Student: The target is a DUF1801 domain-containing protein from Enterococcus, or possibly one domain of it. Its site combines strands and loops, and the binder is a nanobody, with each chain numbered sequentially.

Target: MNSEKSYTQIKQLIEQETNQAGKSFTVGKFTGIGWLFIQHSPEEPASPLIAVKQYAKTVNIYVPIDENEPPLVEQYAQIFGKSNLGKTCIRISSLTPTRLDALKALVQKIKREAEQSA

Starting nanobody: EVQLVESGGGLVQPGGSLRLSCAASGFNFFITLMSWVRQAPGKGLEWVAVISSKGSYTDYVDSVKGRFTISRDNAKKSLYLQMNSLRAEDTAVYYCARILGGFVEFYNDPDVRGQGTLVTVSS

This is the structural model for those sequences.
């Protein structure tokens, strides 16, 4: 249950930075909480640019590939550990002030890019 | 309606080449990550390759790196997979798939894919 505290903190951080409550969503077999939803077609549900899923020991945050930025592993290996970084995923087993600051900056960047693309 | 239509499969000998195509319609292709996934006989879906919406990021499963190239033509709403140096292990039905939300970790069970195109690599 150590992931419950991190889950609450990560959700609060994203909600503060996006000014949105998270919404449940499903894509394929994946169900999670999402923010910054984009409509791909008028006939389909919107899908999020930021998603979070709680697991027993980790909270995973999912972020989009940024065409203008280096891969996550190049940016964040020293902060989160290379083994915790996927192509569009950060797996978080514990939070530090440094990790929270990095997540805040990442969410702010995604929000700015979403606003510029609208 | 969202549609993905694959073509270009066939029978080829080991060491040969094929180029797969996928025509997309019914969704905003320009903002969507696209992928190829495959299903070998008796096995589950395996992610093969991904390409970002503008094409600046590509990646591949290790077993195909250096042999396969994913590309896209956004003006034609088309996705491609160039397959070189084919091996028997590449025999599968290949599917064009989209990745909603931009998260490559969701590719193992895509919500939309076509009927697939069969690639058979056999001597």

Tutor: Every structure and binding effect here is computed; none is measured.

Student: Binder V104, in CDR3, rests against target K87 and T88, and its backbone hydrogen-bonds to T88. Characterise the binding outcome of V104S.

Tutor: Predicted binding is essentially unchanged. Serine keeps those contacts and adds a hydrogen bond to T88, to no evident benefit. The starting nanobody remains the parent sequence.

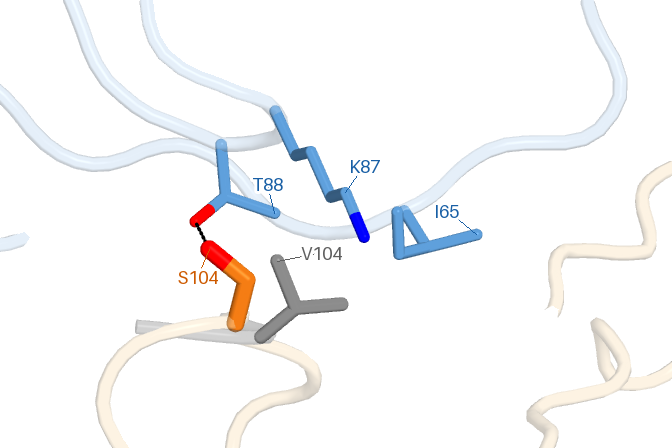
V104S, with the old side chain gray, the new one orange, and target I65, K87 and T88 blue. Throughout, dashed lines are the polar contacts of just the one model drawn; only those that persist from model to model count as bonds in the text.

Student: L33 in CDR1 only grazes target I65. What's the binding outcome of L33Y?

Tutor: No meaningful shift is predicted. Tyrosine lies against I65 and hydrogen-bonds to its backbone, perhaps only repaying the cost of displacing water.

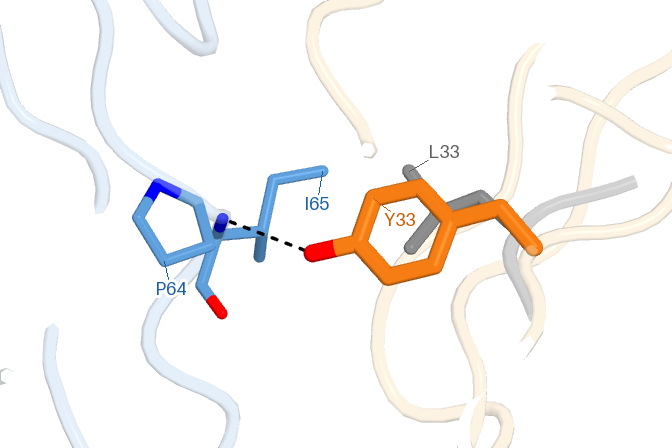
L33Y beside target P64 and I65.

Student: G102 in CDR3 lightly brushes target V63, P64, I65 and T88. Does the G102T mutant enhance binding?

Tutor: No, modelled binding is about the same. Threonine hydrogen-bonds to the backbone of target P48, but lost packing elsewhere, on target H40 and K29, may offset that.

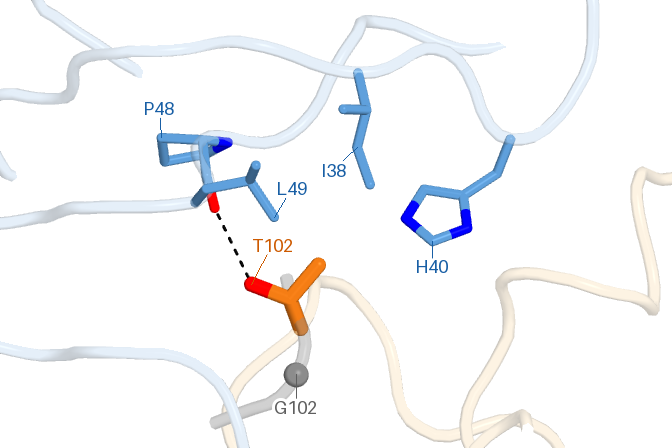
G102T with target I38, H40, P48 and L49.

Student: S52 in CDR2 touches target I65 and hydrogen-bonds to target E67. Does S52N weaken or strengthen binding?

Tutor: It weakens predicted binding. Asparagine bonds to the E67 backbone, while the backbones of binder S53, K54 and S56 lose their bonds to E67. The larger side chain probably disturbs the loop's fit around the glutamate.

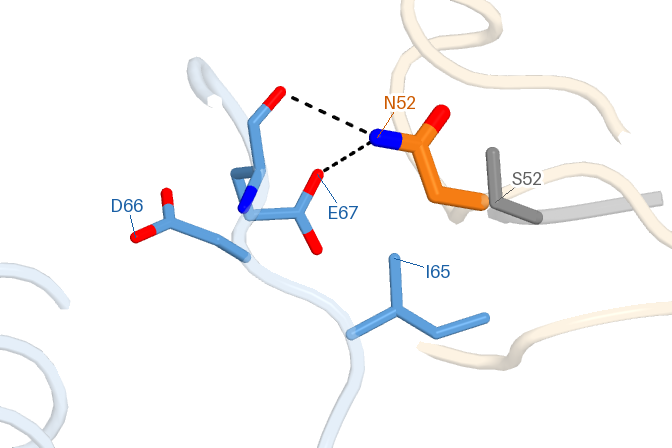
S52N near target I65, D66 and E67.

Student: Back to binder V104, against target K87 and T88. Does the V104I mutant lose affinity?

Tutor: No, computed affinity is preserved. Isoleucine retains the K87 packing and the backbone bond to T88. Since serine does too, side-chain identity seems secondary here.

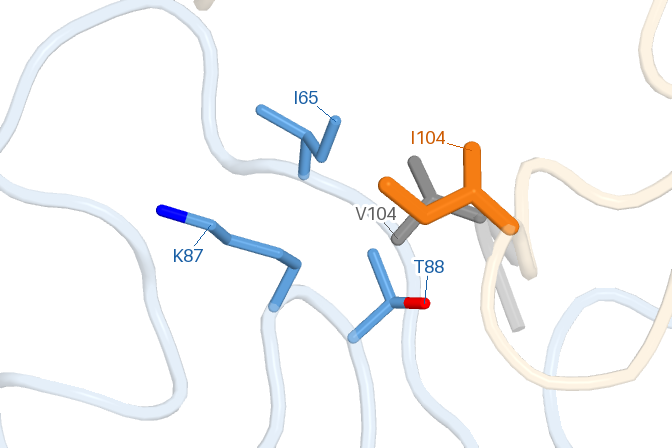
V104I with target I65, K87 and T88.

Student: Take binder S52 again, with its hydrogen bond to target E67. Characterise the outcome of S52K.

Tutor: Predicted binding is severely impaired. No reliable pose emerges, so there are no contacts to interpret. Lysine may be too long, despite its complementary charge.

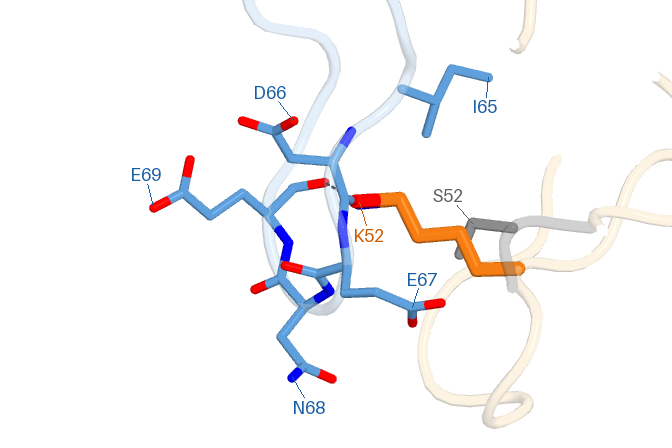
S52K with target I65 through E69.

Student: D59 in CDR2 makes marginal contact with target K87. What's the binding outcome of D59E?

Tutor: No real shift is expected. The longer acid still hardly reaches K87, and the loss of binder T32's hydrogen bond to target H40 appears tolerable.

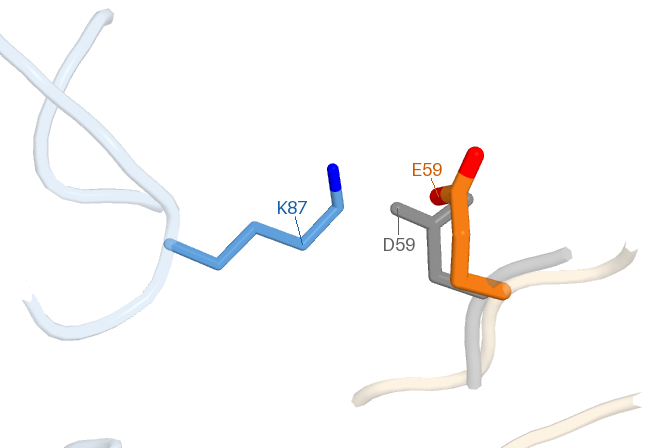
D59E beside target K87.

Student: E105 in CDR3 lies against target Y62, T88 and C89, hydrogen-bonding to T88 and the backbone from K87 to C89. Does E105G enhance binding?

Tutor: No, predicted binding is practically unaltered, although glycine holds no steady contact. Gains elsewhere, including a salt bridge from binder R113 to target E44, might compensate, but the contacts don't readily explain this.

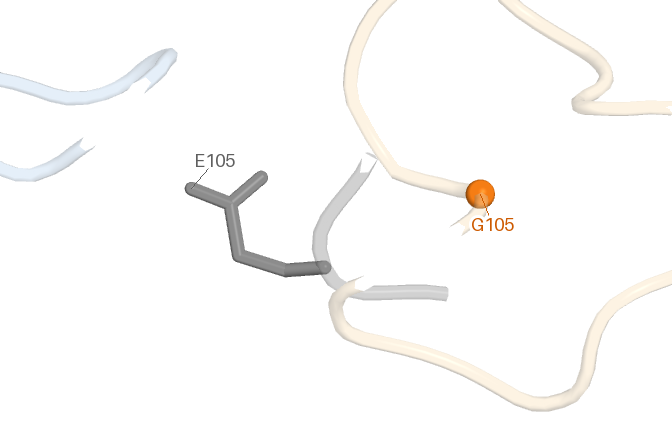
E105G, with the old binder laid onto the new pose and no target residue close enough to draw.

Student: S56 in CDR2 hydrogen-bonds to target E67 through both backbone and side chain. Does S56D weaken or strengthen binding?

Tutor: It weakens modelled binding. Those bonds vanish, and aspartate puts a negative charge beside E67, which likely repels it.

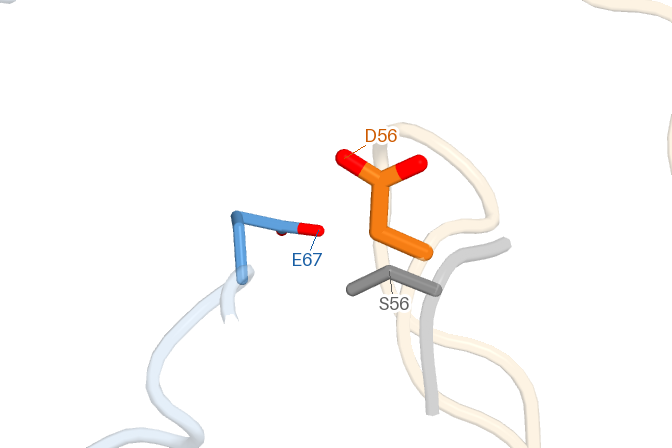
S56D beside target E67.

Student: S53 in CDR2 also bonds to target E67 through backbone and side chain. Does the S53V mutant lose affinity?

Tutor: No, it gains predicted affinity and becomes the parent sequence. Valine keeps the backbone bond, so the hydroxyl looks dispensable. Binder T32 and Y57 gain packing on target H40 and P71 respectively, and binder G102 gains a backbone bond to target I65. Branched valine may steady the loop.

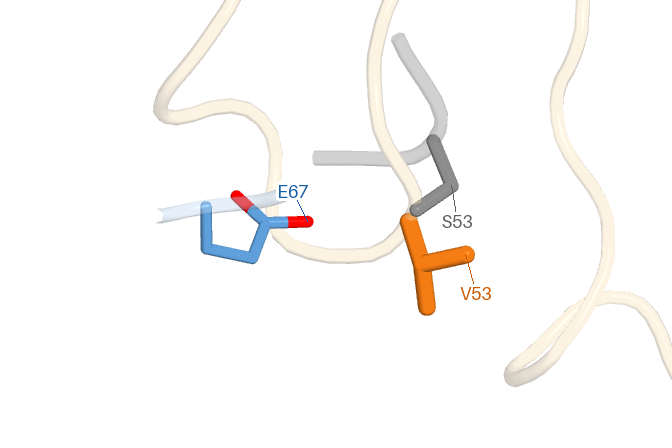
S53V beside target E67.

Student: In this parent sequence, binder S52 still hydrogen-bonds to target E67. Characterise the outcome of S52N now.

Tutor: Computed binding is greatly impaired. Asparagine itself bonds to E67, but the backbones of binder V53, K54 and S56 let go, again suggesting that extra bulk spoils the loop's grip.

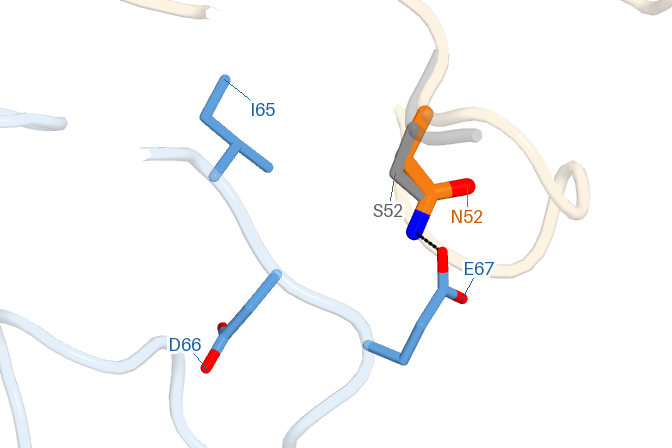
S52N with target I65, D66 and E67.

Student: L100 in CDR3 leans on target H40. What's the binding outcome of L100D?

Tutor: A large predicted reduction. Aspartate only skims target V27, H40 and S47, and binder G102 loses its bond to target I65. Trading hydrophobic packing for a poorly paired charge is the likely cost.

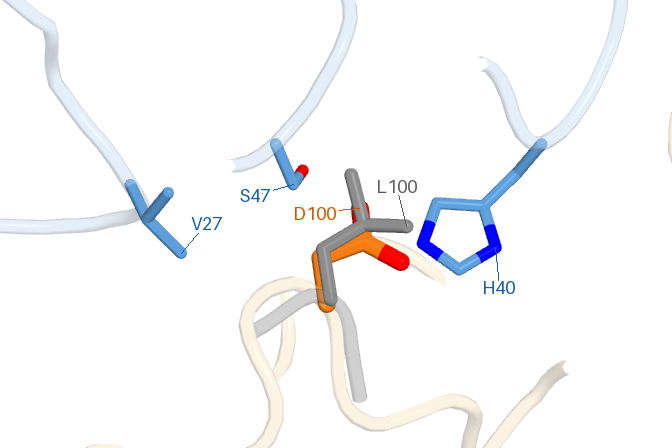
L100D among target V27, H40 and S47.

Student: D109 in CDR3 hydrogen-bonds to the backbone of target K29. Does the D109Y mutant enhance binding?

Tutor: Yes, it enhances predicted binding, making S53V/D109Y the parent sequence. Tyrosine spreads across target V27, G28, K29 and F30, while binder F106 reaches target F25. An aromatic ring probably suits this partly hydrophobic patch better than a short acid.

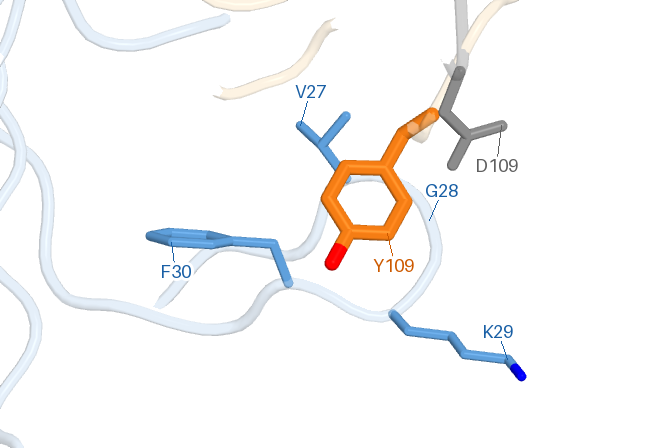
D109Y with target V27, G28, K29 and F30.

Student: Y57 in CDR2 sits against target I65 and K87. Does Y57P weaken or strengthen binding?

Tutor: It weakens computed binding. Proline touches target I65 and E67 but not K87, and binder G55 and S56 lose their hydrogen bonds to E67. Its constrained backbone may distort the loop.

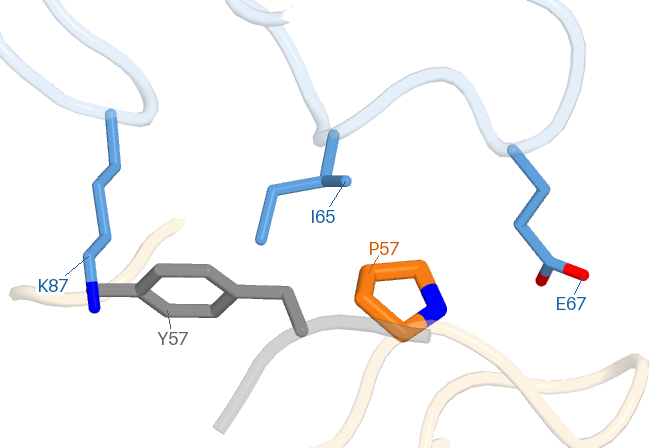
Y57P with target I65, E67 and K87.

Student: Binder S52 keeps its bond to target E67 in S53V/D109Y. Does the S52K mutant lose affinity here?

Tutor: Yes, predicted affinity is lost. Lysine lies along target I65 and E67 and bonds to the I65 backbone, but forms no salt bridge. Serine's short reach apparently matters more than opposite charge.

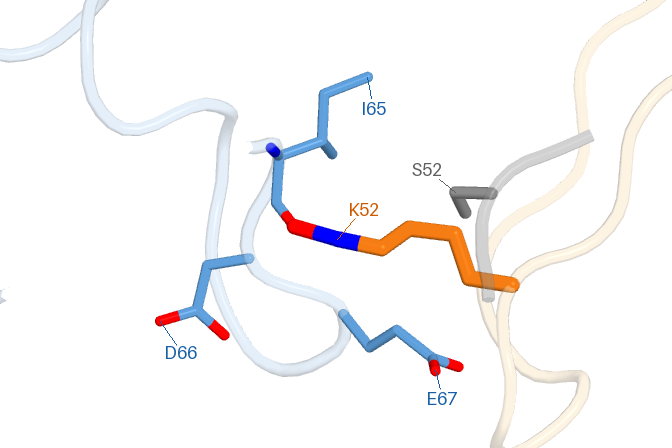
S52K near target I65, D66 and E67.

Student: G101 in CDR3 scarcely meets target S47 and P48. Characterise the binding outcome of G101T.

Tutor: Modelled binding is improved, and the substitution joins the parent sequence. Threonine merely brushes target V27, while the backbone of binder L100 gains a bond to target S47. That bond also appears in mutants predicted to be weaker, so the contacts leave the gain unexplained. Replacing glycine might stiffen CDR3 usefully.

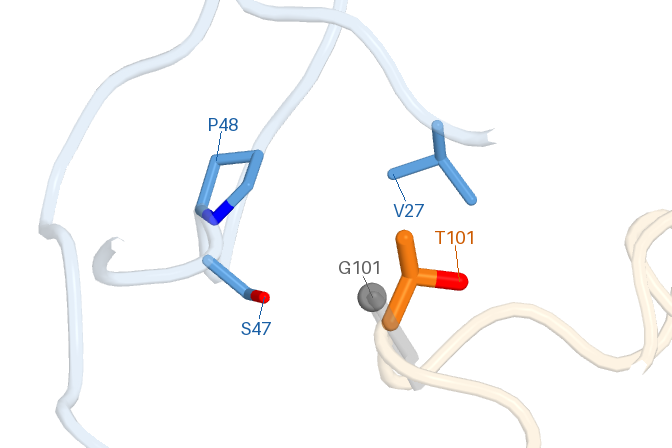
G101T with target V27, S47 and P48.

Student: Binder Y57 still contacts target I65 and K87. What's the binding outcome of Y57N?

Tutor: A predicted reduction. Asparagine keeps I65 and bonds to the backbones of target D66 and N68, but leaves K87, and binder F103 loses contact with target T88. Together with proline's result, this suggests that the aromatic ring matters.

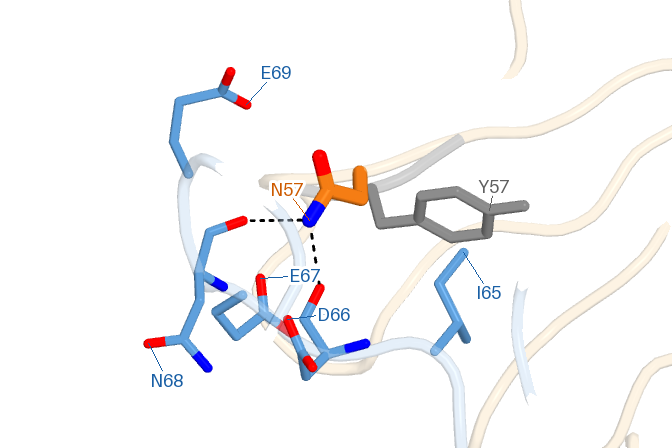
Y57N with target I65 through E69, the old binder laid onto the new pose.

Student: Which design is best overall?

Tutor: S53V/G101T/D109Y, which is predicted to bind far better than the start and has a confidently modelled interface.

Final nanobody: EVQLVESGGGLVQPGGSLRLSCAASGFNFFITLMSWVRQAPGKGLEWVAVISVKGSYTDYVDSVKGRFTISRDNAKKSLYLQMNSLRAEDTAVYYCARILTGFVEFYNYPDVRGQGTLVTVSS

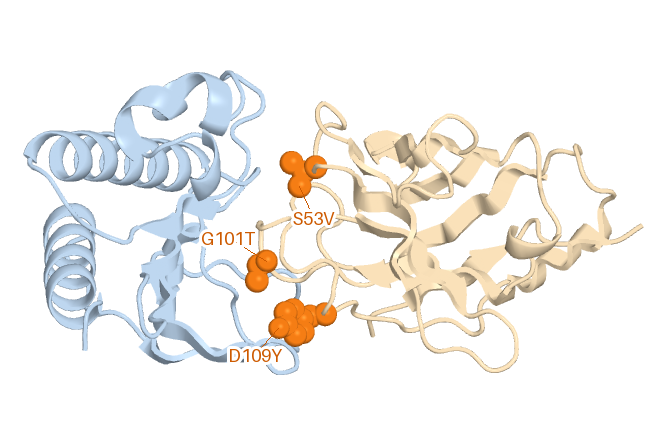
The whole final complex, with the target pale blue, the binder pale orange, and the S53V/G101T/D109Y side chains as orange spheres.

Student: So what does this target want from a binder?

Tutor: The predictions favor a CDR2 that cradles target E67 with backbone hydrogen bonds from binder positions 53 to 56. That loop does best with small serines at 52 and 56, valine at 53, and tyrosine at 57 against target I65 and K87.

In CDR3, they favor leucine over an acid at 100, threonine over glycine at 101, and an aromatic ring at 109 covering target V27 to F30. Binder F103 nestles among target L49 to A51 and Y62 to P64, and binder F106 meets target V27, F30 and Y62. Binder N28, I31 and T32 hold target H40, while binder R98 and R113 pair with target E44. These last roles rest on modelled contacts alone, as no substitution probes them.

Binder positions 33, 59, 102, 104 and 105 tolerate the substitutions tried, so an extra contact need not improve predicted binding. The predictions argue against larger side chains at 52, aspartate at 56 or 100, and proline or asparagine in place of the ring at 57.